# Designing a minibinder against an ester cyclase

A tryptophan lies on a strand of this target, the ester cyclase from Desulforhopalus sp. IMCC35007, surrounded by phenylalanines and isoleucines. An 86-residue minibinder lays its first helix across that greasy patch.

Target sequence: MLCKKFAVQLRTAIPNISIVDIKFLTQDVNTIVWQRAFKGRHEGEMQGIPPSGKKVRWVDLVVTRFENGKIAEEWVVSGLMGELLLKVSRS

Starting binder: MKNLSKSQRRAAIMAIIASILNLLFDGGDEEDVDPPPDVSVDIKLPEEYAEEAKEAVAVINGYKHYEARLFRDENGNLYVRISRRR

Here is the predicted structure of the unmutated complex.
Amino acid sequence: MLCKKFAVQLRTAIPNISIVDIKFLTQDVNTIVWQRAFKGRHEGEMQGIPPSGKKVRWVDLVVTRFENGKIAEEWVVSGLMGELLLKVSRS
Amino acid sequence: MKNLSKSQRRAAIMAIIASILNLLFDGGDEEDVDPPPDVSVDIKLPEEYAEEAKEAVAVINGYKHYEARLFRDENGNLYVRISRRR
């Protein structure tokens, strides 16, 4: 379990995950600042958070630096875990 | 000054698609991947990048393990559909 890649964990937790919006905030020669908006249903355990069974949506703010068409560095601020915690904690 | 060349805009689209592939499909390591996913992902793109997206999709379709195509929904919104090649 501890060796599963993040993509598998994410798709297991939210099997119907989809990206419903992309926003380009600014870009330079080799760097883009962008947002990606997700939707899905929280159906599996994720990072110790039990499934809520609820619809979830969140946004990632991403900075991607690329070279020759490949990702060289990436920084991500993700709303995923906050959204999952919020949905699990509601009564 | 903020205007990028056509190839720079294509490279930016390629980078965001690669980022999404890594997030959803572990797309960087072809030999250590878990069983291929049976599903594809649809990614809505801004219309102003439609030309660059066409070129980027052509490049992605040259990859060993991924295929991509552009399509529009009934409202005219532009999407890239990306899936793992079987």
């Amino acid at each position: 379990m501890l060796c599963k890649k993040f993509a598998v964990q994410l798709r297991t937790a939210i099997p119907n995950i989809s990206i419903v919006d992309i926003k380009f905030l600014t870009q330079d020669v080799n760097t883009i600042v962008w947002q990606r908006a997700f939707k899905g249903r929280h159906e599996g355990e994720m990072q110790g958070i039990p499934p809520s069974g609820k619809k979830v949506r969140w946004v990632d703010l991403v900075v991607t630096r690329f070279e020759n068409g490949k990702i060289a560095e990436e920084w991500v601020v993700s709303g995923l875990m906050g959204e999952l915690l919020l949905k699990v904690s509601r009564s | 000054m903020k205007n990028l060349s056509k190839s720079q805009r294509r490279a930016a689209i390629m980078a965001i698609i690669a980022s999404i592939l890594n997030l959803l499909f572990d797309g960087g390591d072809e030999e250590d991947v878990d069983p291929p996913p049976d599903v594809s992902v649809d990614i809505k793109l801004p219309e102003e990048y439609a030309e660059e997206a066409k070129e980027a999709v052509a490049v992605i379709n040259g990859y060993k393990h991924y295929e991509a195509r552009l399509f529009r929904d009934e409202n005219g919104n532009l999407y890239v559909r990306i899936s793992r090649r079987r």

All structures and binding effects described here come from computation, not experiment. Each variant makes its swaps in the binder and is compared with the best design so far.

## 1. I16V/N22R

What happens when helix residue I16, against the target's F24, I32 and W34, shrinks to valine, while N22, grazing the target's A7 and I71, becomes arginine?

Predicted binding is improved, and both swaps are kept. V16 still meets F24 and W34, while R22 leans on I71. Arginine's long hydrocarbon stem may cover that isoleucine better, though either swap could be responsible.

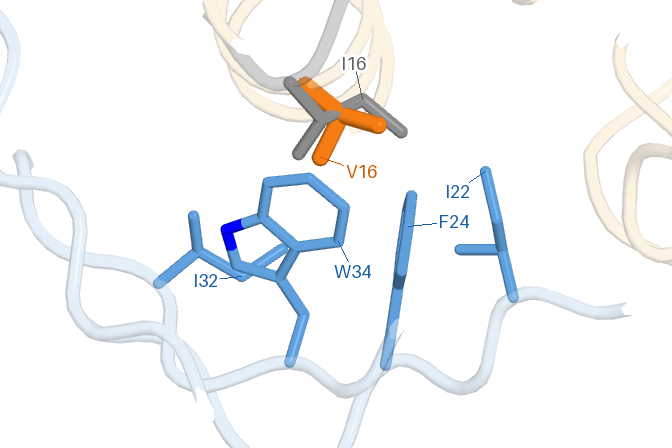
I16V beside target I22, F24, I32 and W34, with the old side chain gray, the new one orange and target residues blue. Only one of the repeated predictions is pictured each time, with dashes for its possible hydrogen bonds; the text counts only contacts that most of the models share.

## 2. I20Y/I43Y

Helix residue I20 touches the target's I19 and W34, and strand residue I43 touches its I19 and I22. Can both become tyrosine?

Predicted binding is greatly reduced. The binder has no reliable placement, perhaps because bulky rings crowd each other around target I19.

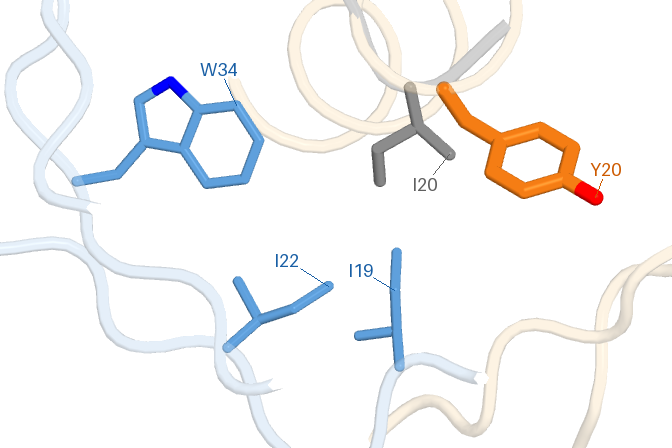
I20Y with target I19, I22 and W34.

## 3. V16Y/L23E

V16 meets the target's F24 and W34, and L23, further along the helix, meets its F6, L10 and F38. How do tyrosine and glutamate fare there?

This variant is expected to be a much weaker binder. Its position is uncertain, but extra bulk at 16 or a charge among nonpolar residues could be the cause.

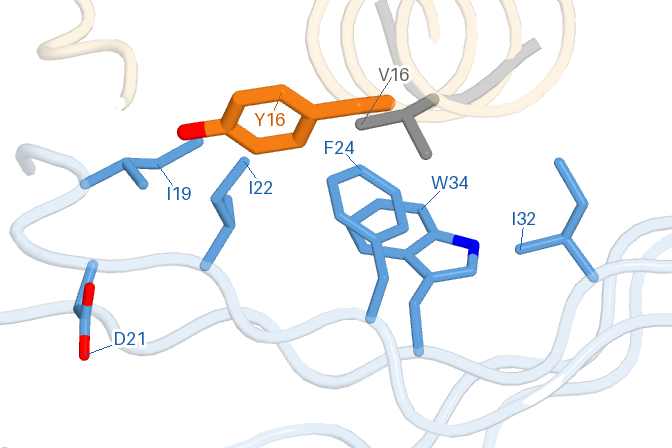
V16Y with target I22, F24, I32 and W34.

## 4. L4W/K44I

Loop residue L4 rests against target Q27, and strand residue K44 against target V20. What do tryptophan and isoleucine change?

Predicted binding is essentially unchanged, so neither is kept. W4 spreads over target F24, T26 and Q27. I44 touches target V20 and D21 and forms a backbone hydrogen bond with I19. More contact need not mean a better design.

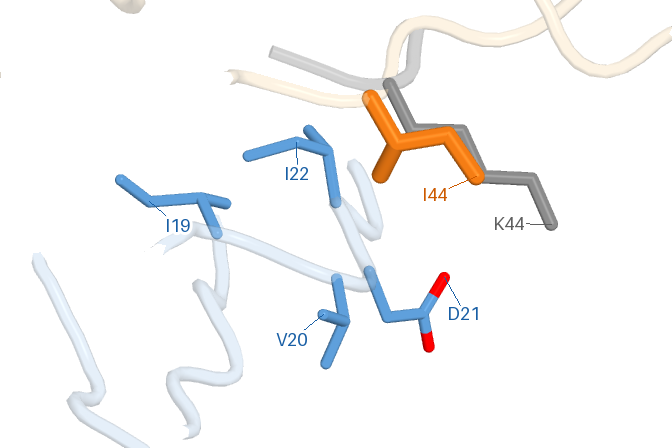
K44I with target I19, V20, D21 and I22.

## 5. L23W/E30Q

What if L23, against the target's F6, L10 and F38, grows to tryptophan, while E30, a loop residue with no lasting contact, becomes glutamine?

Predicted binding is sharply reduced. W23 keeps those neighbors and adds target R36, while Q30 brushes target K5. The large ring may fit awkwardly, though the contacts show no clear cause.

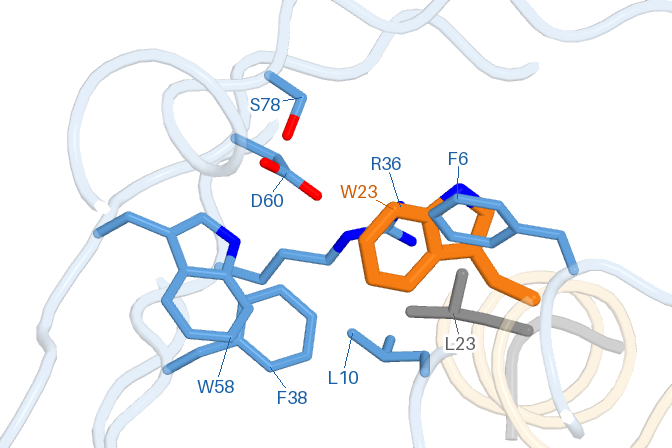
L23W with target F6, L10, R36 and F38.

## 6. D34E/V39S

Neither the binder's loop residue D34 nor its strand residue V39 steadily touches the target. Does changing them to glutamate and serine matter?

This variant is expected to be a stronger binder, and both swaps carry forward. Neither new residue makes steady contact, leaving the gain unexplained.

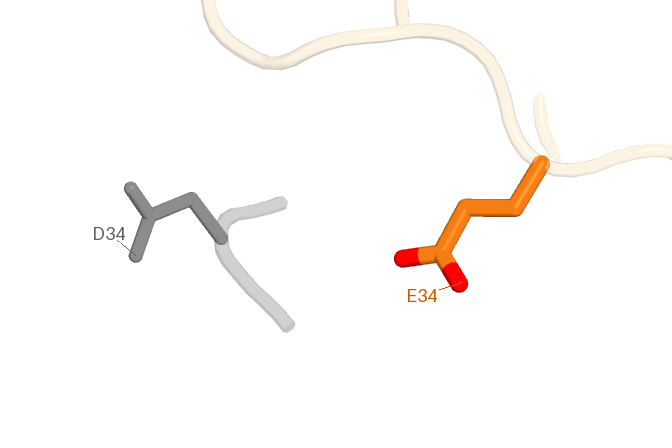
D34E, with the old binder laid onto the new pose and no target residue close enough to draw.

## 7. S19K/D26F

Helix residue S19 touches the target's W34 and hydrogen-bonds to its R36 and E74, while loop residue D26 lies against its K5. What do lysine and phenylalanine bring?

Predicted binding is greatly reduced, with no dependable model of the complex. Lysine may be too long for serine's hydrogen bonds and repelled by R36, while phenylalanine removes a negative charge beside K5.

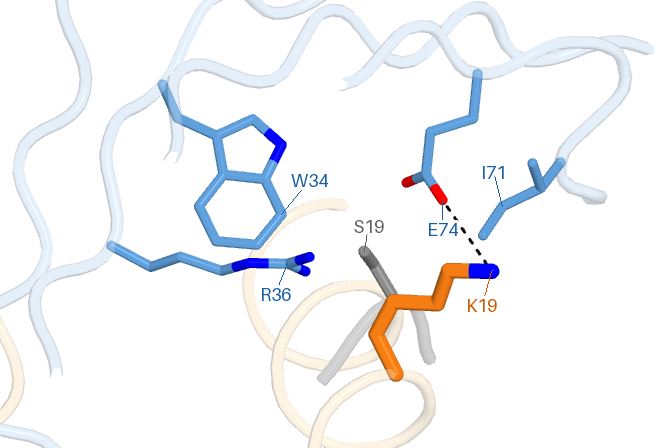
S19K with target W34, R36, I71 and E74.

## 8. A12L/I20W

On the helix, A12 faces the target's Q27, I32 and F66, and I20 faces its I19 and W34. Is there room for leucine and tryptophan?

A far weaker binder is expected, and its placement is unresolved. Either larger side chain might hold the helix off the surface; the earlier ring at position 20 also accompanied a large loss.

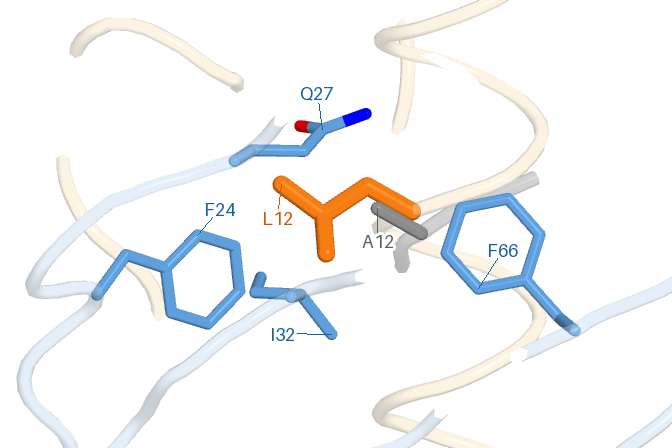
A12L with target F24, Q27, I32 and F66, the variant laid onto the earlier design's pose.

## 9. V16F/D26Y

V16 now touches the target's F24, I32 and W34, and D26 its K5. How do phenylalanine and tyrosine compare?

Predicted binding is much reduced. F16 adds target I22, Y26 only skims target A7 and R11, and the binder's S19 loses its hydrogen bond to R36. A ring at 16 may shift the helix, although the swap at 26 could contribute.

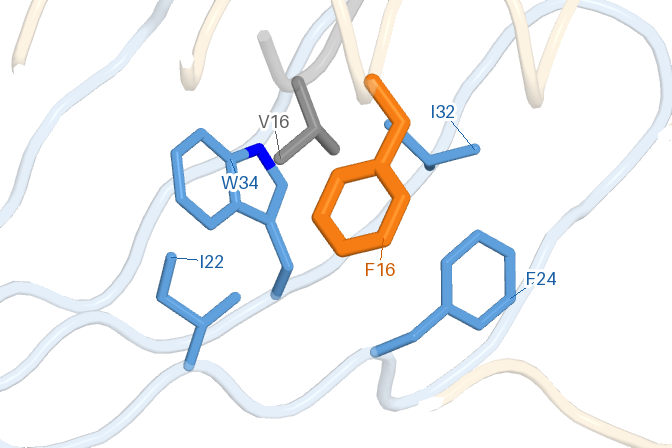
V16F with target I22, F24, I32 and W34.

## 10. I13M/A53V

I13 lies against target F24, while A53, in the second helix, has no steady target contact. What follows from methionine and valine?

Predicted binding is improved, and both swaps stay. M13 keeps F24, V53 remains off the interface, and the binder's D42 gains a backbone hydrogen bond with target I19. Flexible methionine may fit the ring better, or valine may steady the fold.

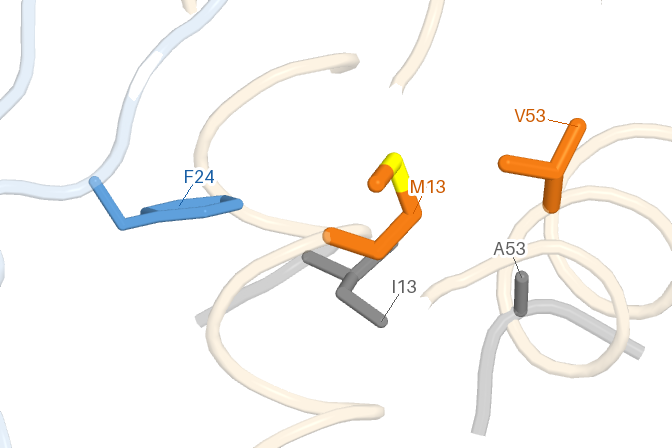
I13M/A53V with target F24.

## 11. F25W/K44R

Helix residue F25 grazes the target's A7 and R11, while K44 touches its V20 and bonds to I19 through the backbone. Do tryptophan and arginine make a difference?

Predicted binding is about the same, and the pair is set aside. W25 settles against R11, and R44 repeats lysine's contacts, as suits a bond made by the backbone.

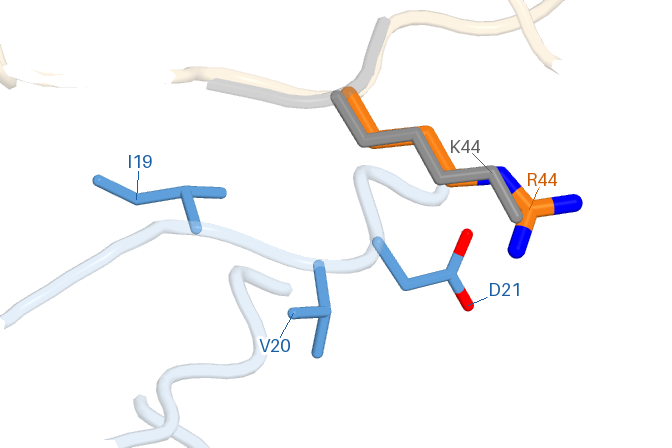
K44R with target I19, V20 and D21.

## 12. V16Q/K44V

Here V16 meets the target's I22, F24 and W34, and K44 its I19 and V20. What about glutamine and valine?

The variant is expected to be a much weaker binder. Q16 touches target I32 and W34 but loses I22 and F24, while V44 preserves lysine's contacts. Position 44 has tolerated other swaps, so the polar amide in a greasy patch is the likelier cause.

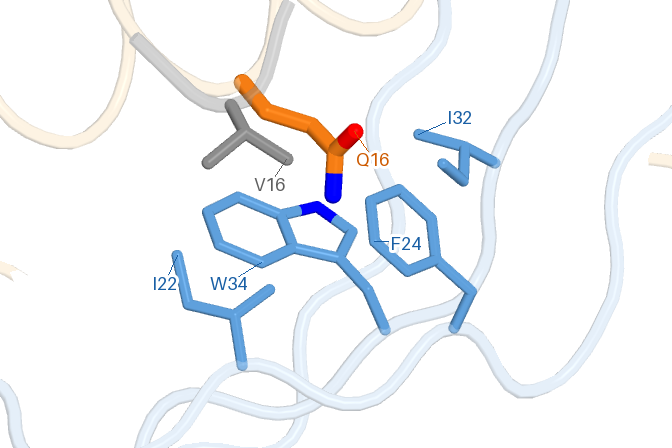
V16Q with target I22, F24, I32 and W34.

## 13. P35V/L45F

In the binder's loops, P35 makes no lasting target contact and L45 touches target I22. How do valine and phenylalanine behave?

Predicted binding is improved, and both are carried forward. V35 reaches target A7 and R11, and F45 stays against I22. Replacing proline may let the loop approach the target, or the ring may cover I22 more fully.

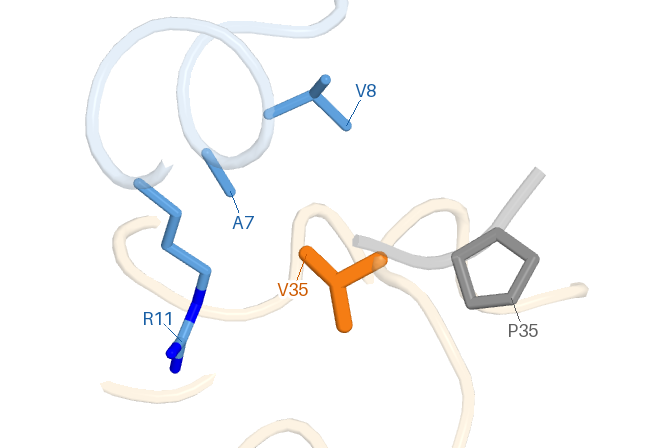
P35V with target A7, V8 and R11.

## 14. A50E/V59N

A50 and V59 sit in the second helix without steady target contacts. What happens when they become glutamate and asparagine?

Predicted binding is effectively unchanged, and neither is adopted. Both stay off the interface. The binder's D29 loses its salt bridge with target K70, apparently at little cost.

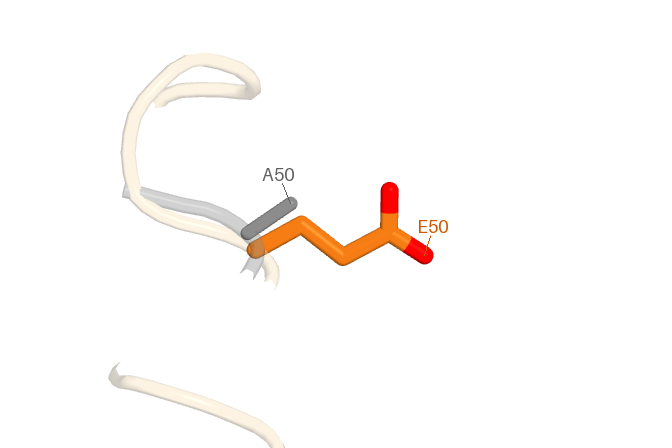
A50E, with no target residue close enough to draw.

## 15. D26G/I43V

D26 now touches the target's K5 and A7 and hydrogen-bonds to the backbone of A7 and V8, while I43 meets its I19. What does trimming them to glycine and valine do?

Predicted binding holds about level, so the best design so far stands. G26 only brushes target C3, K4 and A7, and V43 retains I19. The aspartate seems dispensable, so the earlier losses with rings there may reflect bulk or the accompanying swaps.

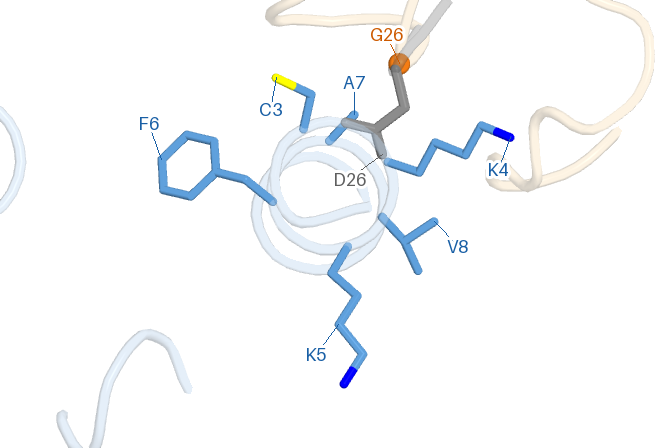
D26G with target C3, K4, K5, A7 and V8.

## 16. L23T/V35L

L23 rests against the target's F6 and F38, and V35 against its A7 and R11. What comes of threonine and leucine?

Predicted binding is about unchanged, and neither swap is retained. T23 hydrogen-bonds to target R36, and L35 moves to target V8. The new bond may offset the lost nonpolar contact.

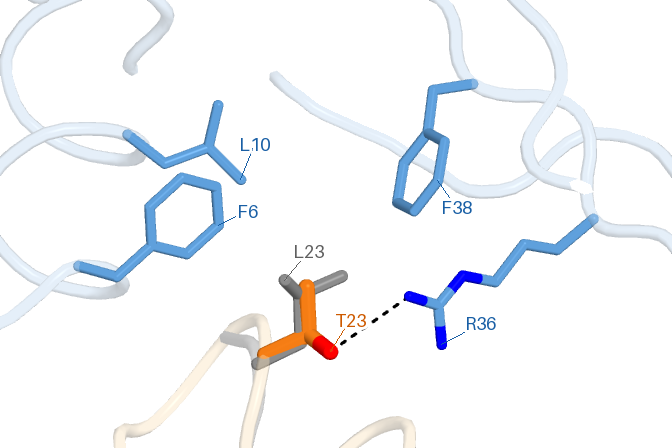
L23T with target F6, L10, R36 and F38.

## 17. L23P/L24V

L23 touches the target's F6 and F38, while L24 touches its I17 and I19 and bonds to R11 through the backbone. How do proline and valine fare?

Predicted binding again stays about the same, and the swaps are dropped. P23 keeps F6, and V24 keeps only the R11 bond. Lying near the helix's end may make proline tolerable.

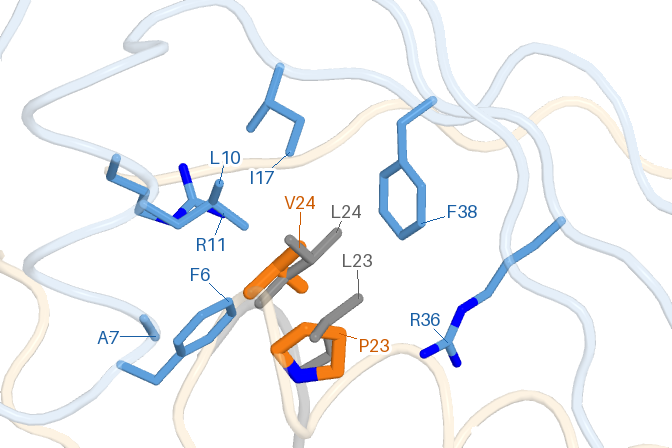
L23P/L24V with target F6, R11, I17 and F38.

## What this target wants

The best design overall is variant 13, combining I16V/N22R, D34E/V39S, I13M/A53V and P35V/L45F. It is expected to be a much stronger binder than the start, and its interface is modelled with confidence.

Final binder: MKNLSKSQRRAAMMAVIASILRLLFDGGDEEDVEVPPDSSVDIKFPEEYAEEVKEAVAVINGYKHYEARLFRDENGNLYVRISRRR

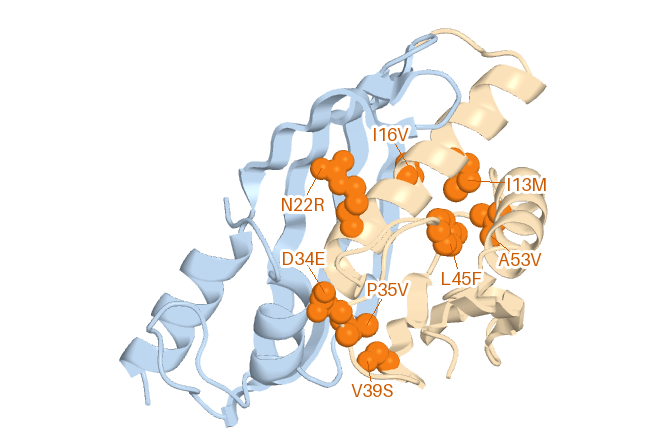
The final complex, with the target pale blue, the binder pale orange and side chains that differ from the start as orange spheres.

The predictions favor a helix with modest nonpolar side chains facing the target: alanines at 11, 12 and 15 against F66, methionine at 13 against F24, valine at 16 against F24, I32 and W34, and isoleucine at 20 against I19. The binder's S19 supplies hydrogen bonds to target R36 and E74, and its R22 covers target I71.

Alongside, the binder's D42 and K44 pair through their backbones with target I19, leaving latitude for the side chain at 44. Nonpolar V35 and F45 extend the interface to target A7, R11 and I22. Binder positions 23, 24, 26 and 43 tolerate smaller residues.

The predictions disfavor aromatic rings at binder positions 16, 20 and 23, and glutamine at 16. Bulk at 12, 26 or 43, lysine at 19 and glutamate at 23 also merit caution. Because every swap has a partner, these preferences are inferences, best supported at position 16.